A binder for this site on ribosomal protein S9 from Ochrophyta has to cover greasy side chains while satisfying the charged and polar groups beside them. The target's helices present leucine, isoleucine and aromatic rings, while its neighbouring loops carry an aspartate and several amides, which are costly to take out of water without a partner.

Target sequence: MIENNINLFTGIGKRKTSVAKVFLKEGSGILTVNNKSFDDFFSGIKEEQEFIKSPFLLVDLSNQYNIDIKVKGGGISSQLDAIRLAIAKAVCMINSNYRQILNQKLMLRRDSRIKERRKYGLKKARKASQYSKR

Starting antibody Fv: VH: EVQLQQSGAELVRPGALVKLSCKASGFSVRRHKIHWVKQRPEQGLEWIGWILRLVDYTIYDPRFRGKASITADTSSNTAYLQLSSLTSEDAAVYYCATVSPGVIGSIAYWGQGTTLTVSA VL: DIQMTQSPSSLFASLGGKVTITCKASQDIEKFLAWFQHKPGKGPRLLIHYASRLAPGIPSRFSGSGSGRDYSFSISNLEPEDIATYYCLQTSGDPTFGGGTKLEIK

The structures and binding outcomes described here were all computed, not measured. Binder residues carry H: or L: for the heavy or light chain, target residues have no prefix, and numbering runs sequentially along each chain.

In the starting model, CDR-H1 set basic side chains against Glu50 and Asp60, CDR-H2 covered the hydrophobic patch around Leu58, and CDR-H3 met Asp60 and Gln64. The light chain lay mainly along Ile94 to Tyr98. This was the first working design.

## H:Leu52Met and H:Val55Leu

With H:Leu52Met and H:Val55Leu, recognition of the target was predicted to continue largely unaltered. In CDR-H2, the methionine lay against Leu57 and Leu58 just as leucine had. H:Leu55 traded valine's contact with Arg109 for Phe51, Ser54 and Leu58. The pose shifted, with L:Glu30 settling against Ser96 and H:Trp50 leaving Leu58. Packing seemed to have been merely redistributed, and neither mutation was kept.

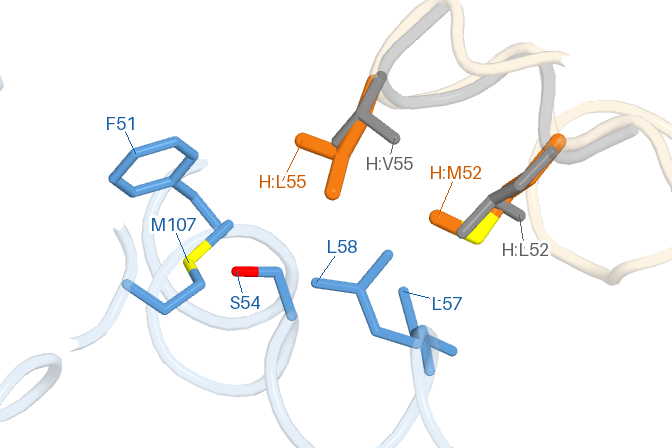
H:Leu52Met and H:Val55Leu near Phe51, Ser54, Leu57 and Leu58, with the old binder laid onto the new pose, old side chains gray, new ones orange and target residues blue. In every panel, a dashed line is a polar contact in that particular model; the description keeps to bonds found in a majority of the models.

## H:Asp56Tyr and H:Val103Leu

As for H:Asp56Tyr with H:Val103Leu, the variant was predicted to bind much like the working design. In CDR-H2, tyrosine reached Glu116 where aspartate had no stable partner. H:103 in CDR-H3 kept its hydrogen bond to Gln64, made through the backbone and so available to either residue. The pose shifted and L:Ser92 lost its packing against Asn97. The pair was dropped.

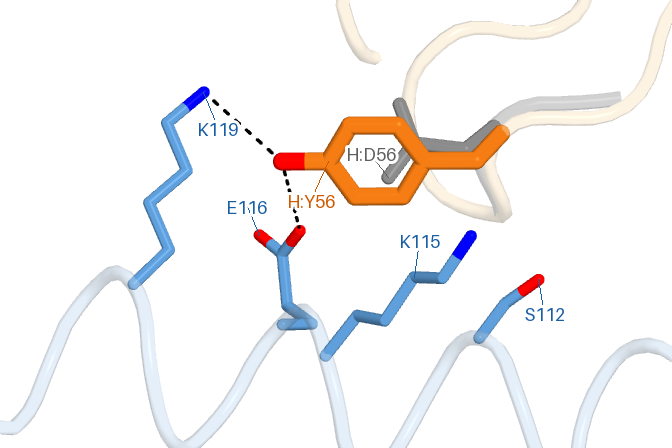
H:Asp56Tyr beside Ser112, Lys115, Glu116 and Lys119.

## H:Arg31Leu and H:Lys33Asp

The variant carrying H:Arg31Leu and H:Lys33Asp was predicted to bind far less tightly than the working design. The original CDR-H1 residues had formed salt bridges with Glu50 and Asp60, respectively. The variant could not be placed reliably, so its contacts were unknown. Removing both positive charges and putting a carboxylate near Asp60 probably spoiled the electrostatic match. Both mutations were discarded.

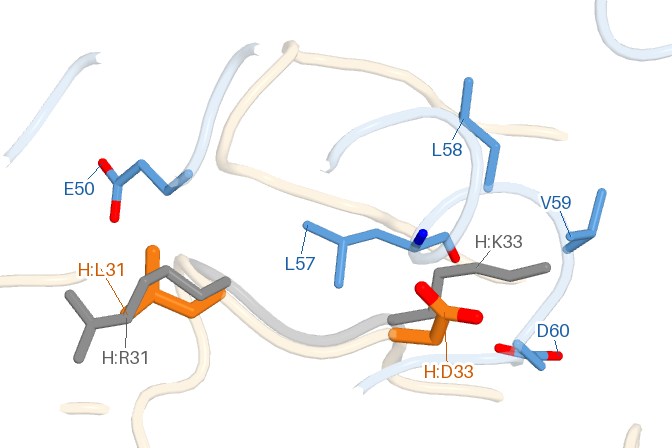
H:Arg31Leu and H:Lys33Asp laid onto the earlier design's pose, near Glu50, Leu58 and Asp60.

## L:Gly93Lys

L:Gly93Lys was neutral for predicted binding. This CDR-L3 glycine had only grazed Ile101, whereas lysine lay along Asn97 and hydrogen-bonded to Gln100. In the shifted pose, H:Tyr57 also reached Leu58 and the Lys105 backbone. The contacts did not explain why these additions brought no gain, and glycine stayed.

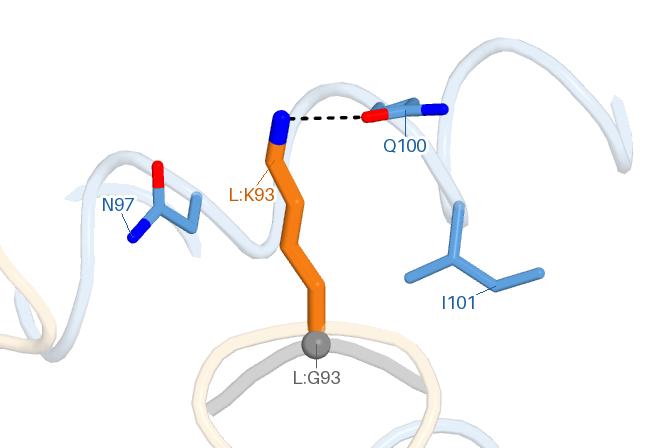
L:Gly93Lys beside Asn97, Gln100 and Ile101.

## H:Lys33Leu and L:Thr91Asp

Against the working design, H:Lys33Leu with L:Thr91Asp lost on predicted binding. The lysine had engaged Asp60 and the Leu58 backbone, while the CDR-L3 threonine had brushed Tyr98. The variant adopted a different pose, with H:Leu33 at Asn97 and Gln100, and the L:Asp91 backbone bonded to Arg99 and Gln100. Losing a cation and adding an acid may have made the surface around Asp60 a poorer fit. Neither mutation was kept.

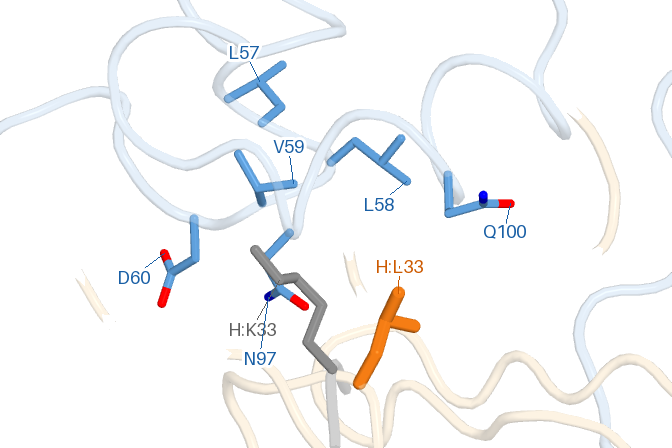
H:Lys33Leu with Leu58, Asp60, Asn97 and Gln100.

## H:Lys33Arg

As I read the prediction, H:Lys33Arg was a gain for binding. Arginine preserved the salt bridge to Asp60 and the hydrogen bond to the Leu58 backbone. It no longer packed against Leu58, nor did H:Trp50, and L:Ser92 lost its packing against Asn97, so the contacts alone did not explain the gain. The flat guanidinium group, with its spread of hydrogen-bond donors, may have served the carboxylate and backbone with better geometry. This variant became the working design.

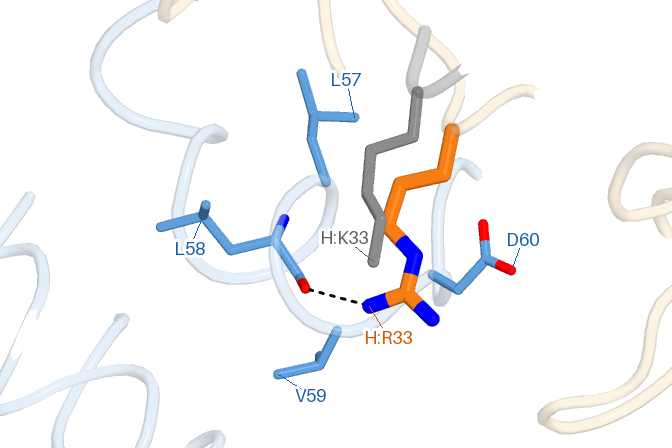
H:Lys33Arg beside Leu57, Leu58, Val59 and Asp60.

## H:His35Tyr and H:Gly105Ser

With H:His35Tyr and H:Gly105Ser, recognition was predicted to deteriorate sharply. Tyrosine retained histidine's hydrogen bond to Asp60 and also pressed against it, but the H:Arg33 salt bridge disappeared. In CDR-H3, serine lost the backbone hydrogen bond that glycine had made to Gln64. Crowding at Asp60, an altered loop shape or both could have been responsible. The pair was rejected.

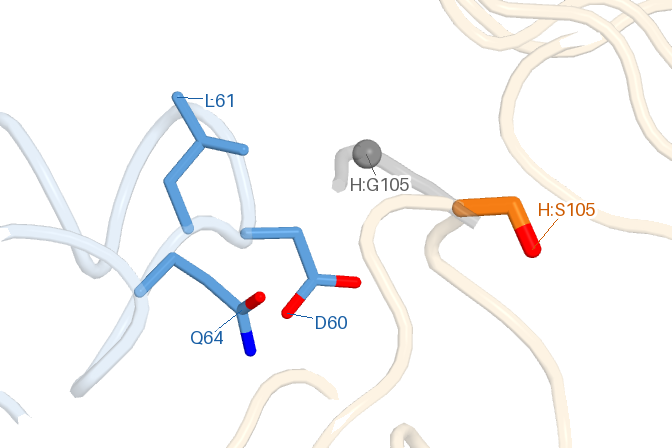
H:Gly105Ser near Asp60, Leu61 and Gln64.

## H:Tyr57Ala and H:Ile59Gln

For H:Tyr57Ala with H:Ile59Gln, the prediction was much tighter binding. In CDR-H2, alanine still touched Lys105 without the bulky ring. Isoleucine had only skimmed Ile101 and Lys105, whereas glutamine rested on Ile101 and hydrogen-bonded to Gln104 and Lys105.

Nearby, H:Trp50 and H:Val55 closed onto Leu58, and H:Arg33 onto Val59. Less bulk and a better polar match may together have let the heavy chain sit more snugly, though the separate contributions were unknown. Both mutations joined the working design.

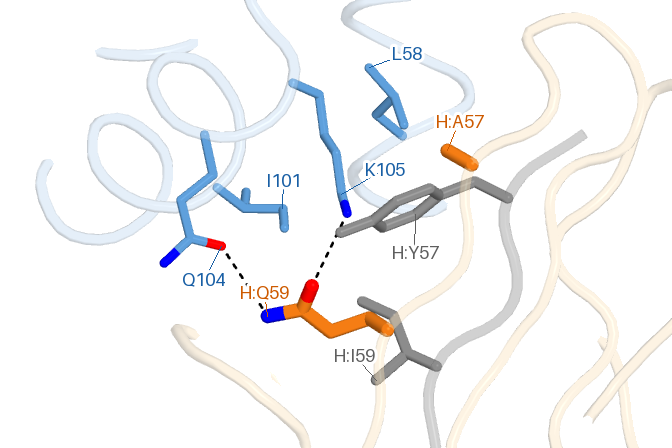
H:Tyr57Ala and H:Ile59Gln beside Leu58, Ile101, Gln104 and Lys105.

## H:Arg33His and H:Val103Gly

The variant with H:Arg33His and H:Val103Gly was predicted to bind far less tightly than the working design. Histidine hydrogen-bonded to the backbone of Leu57 and Leu58, but this shorter, mostly neutral side chain lost the Asp60 salt bridge and the Val59 contact. H:Gly103 lost the backbone bond to Gln64, perhaps because the loop became more flexible. A new backbone bond from L:Ser92 to Asn95 evidently did not compensate, and both mutations were dropped.

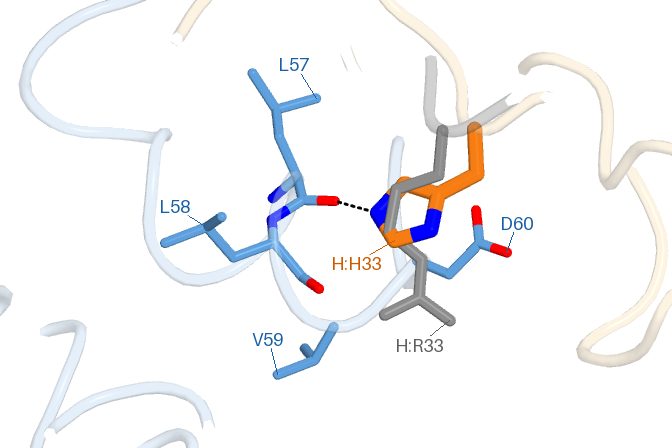
H:Arg33His beside Leu57, Leu58, Val59 and Asp60.

## H:His35Lys and L:Gln27Thr

Together, H:His35Lys and L:Gln27Thr were neutral for modelled binding. Lysine replaced the hydrogen bond to Asp60 with a salt bridge, while threonine in CDR-L1 gave up glutamine's bond to Asn97. The L:Ser92 backbone gained a bond to Asn95, and H:Gln59 lost its bonds to Gln104 and Lys105. Gains and losses may have cancelled, and the working design stood.

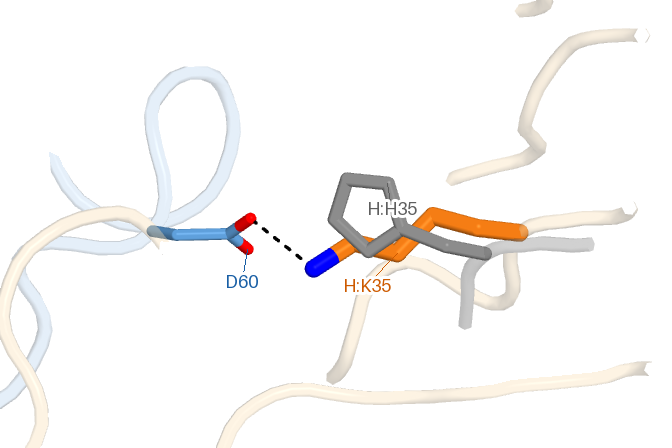
H:His35Lys beside Asp60.

## H:His32Arg

Against the working design, H:His32Arg came out as a likely tie in predicted binding. Histidine had made only glancing contact with Ser62, and arginine found no lasting partner. Extra positive charge in CDR-H1 seemed to offer little without an acid to pair with. The variant was set aside.

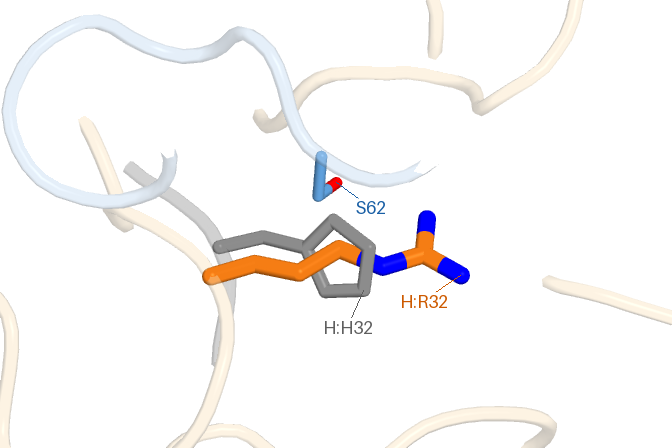
H:His32Arg near Ser62.

## H:Thr58Ser

To my eye, H:Thr58Ser was a non-event for predicted binding. Both residues hydrogen-bonded to Lys105 through the CDR-H2 backbone, which suggested that threonine's extra methyl group contributed little. Threonine stayed.

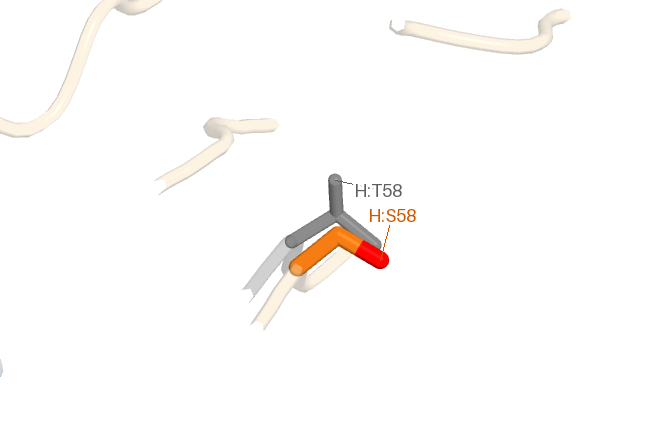
H:Thr58Ser, with no target residue close enough to be drawn.

## H:Arg30Tyr

With H:Arg30Tyr, recognition was expected to remain about the same. Arginine's salt bridge to Glu50 gave way to a ring that only brushed Glu50 and Phe51. That bridge appeared dispensable, possibly because neighbouring H:Arg31 could pair with the same glutamate. The mutation was not carried forward.

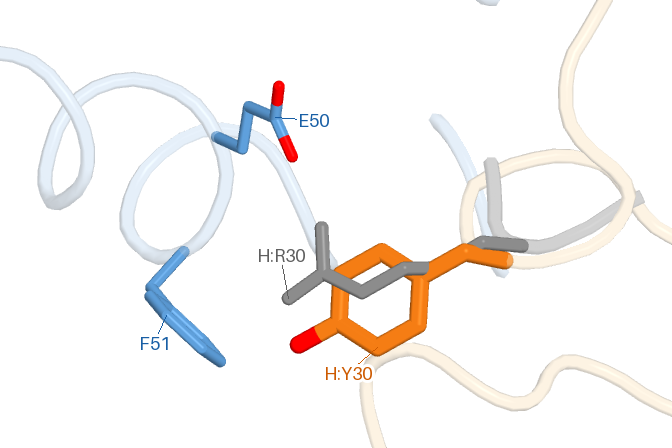
H:Arg30Tyr beside Glu50 and Phe51.

## L:Gln27Arg

In the case of L:Gln27Arg, computed binding was much like the working design's. Arginine gave up glutamine's hydrogen bond and scarcely reached Asn97, while the L:Ile29 backbone gained a bond to Asn95. CDR-L1 appeared able to exchange one polar contact for another at little cost. Glutamine was retained.

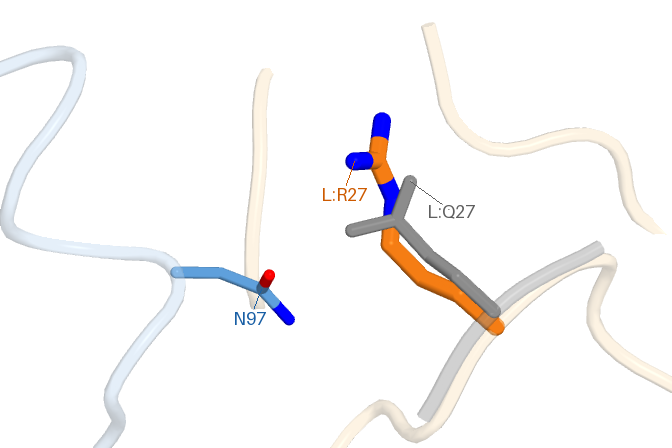
L:Gln27Arg near Asn97.

## L:Gly93Leu

The L:Gly93Leu variant was predicted to bind about as tightly as the working design. Leucine lay against Asn97 and Gln100 where glycine had no persistent contact, and H:Gln59 lost its bond to Gln104. As with lysine earlier, reaching these polar side chains seemed to be worth little overall. Glycine stayed.

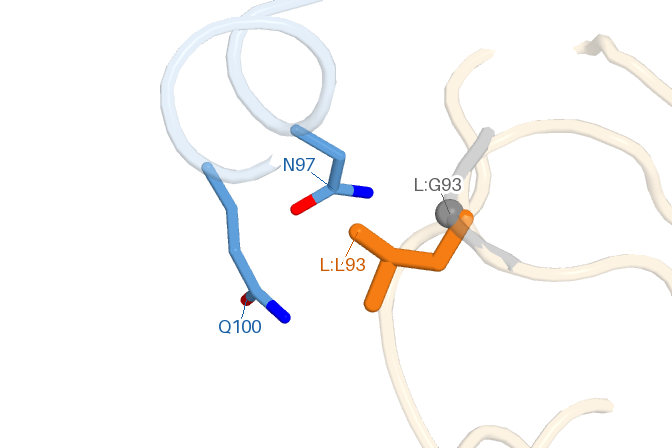
L:Gly93Leu beside Asn97 and Gln100.

## H:Gly105Trp and L:Ser92Leu

H:Gly105Trp with L:Ser92Leu was strongly unfavorable for predicted binding. The glycine had sat just within reach of Asp60 and Leu61, and the serine had hydrogen-bonded to Asn95 and Asn97. No trustworthy pose emerged for the variant. Tryptophan may have been too large for the space, and leucine lacked a hydroxyl to offer the amides, but the effects could not be separated. Both were discarded.

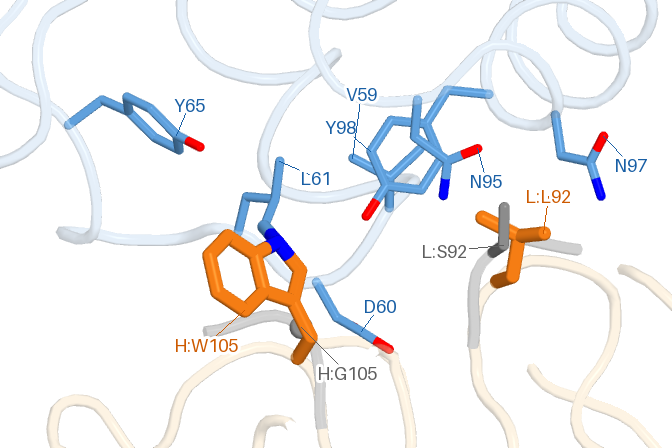
H:Gly105Trp and L:Ser92Leu with Asp60, Leu61, Asn95, Asn97 and Tyr98.

## H:His32Arg and L:Thr91Asn

Against the working design, H:His32Arg with L:Thr91Asn won on predicted binding. Arginine again lost the faint Ser62 contact and found no steady replacement. In CDR-L3, asparagine exchanged threonine's light touch on Tyr98 for a hydrogen bond to Asp60, a natural partner for an amide donor. Since H:His32Arg alone had been neutral in the same background, asparagine was the likelier source of the gain, although cooperation remained possible. Both mutations were kept.

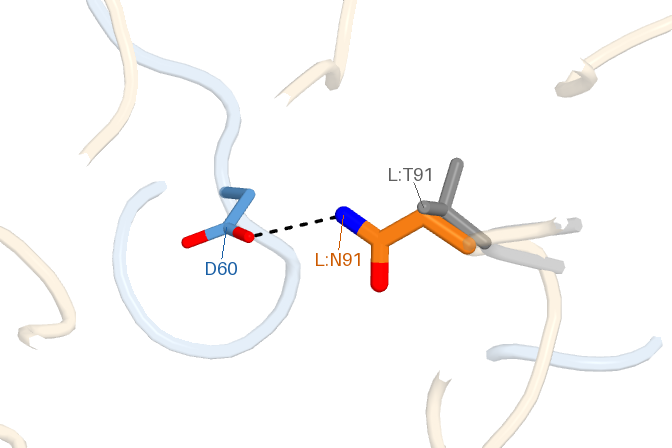
L:Thr91Asn beside Asp60.

## The resulting design

The best design overall combined H:His32Arg, H:Lys33Arg, H:Tyr57Ala, H:Ile59Gln and L:Thr91Asn. It was predicted to bind far better than the starting antibody, with a confidently modelled interface.

Final sequence: VH: EVQLQQSGAELVRPGALVKLSCKASGFSVRRRRIHWVKQRPEQGLEWIGWILRLVDATQYDPRFRGKASITADTSSNTAYLQLSSLTSEDAAVYYCATVSPGVIGSIAYWGQGTTLTVSA VL: DIQMTQSPSSLFASLGGKVTITCKASQDIEKFLAWFQHKPGKGPRLLIHYASRLAPGIPSRFSGSGSGRDYSFSISNLEPEDIATYYCLQNSGDPTFGGGTKLEIK

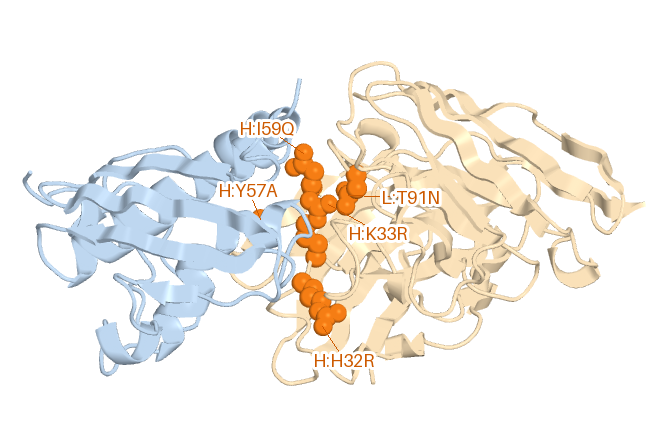
The whole final complex, with the target pale blue, the binder pale orange and side chains that differ from the start as orange spheres.

## What this target wants

Above all, the predictions favored surrounding Asp60 with positive charge and hydrogen-bond donors: arginine at H:33, histidine or possibly lysine at H:35, and asparagine at L:91. Next to these, they favored hydrophobic cover for Leu58 from H:Trp50, H:Leu52 and H:Val55, along with a small residue at H:57 paired with glutamine at H:59 near Gln104 and Lys105. CDR-H3 at Gln64, aromatic L:Phe32 against Ile94 and Tyr98, and polar light-chain contacts from Asn95 to Asn97 rounded out the interface.

The changes to avoid, each seen only as part of a pair, were removing the positive charge at H:33, replacing glycine at H:105 and putting tyrosine at H:35. The accompanying mutations at H:31, H:103, L:91 and L:92 may have shared the blame. The substitutions tried at H:30, H:58, L:27 and L:93 made little predicted difference, even when they added contacts.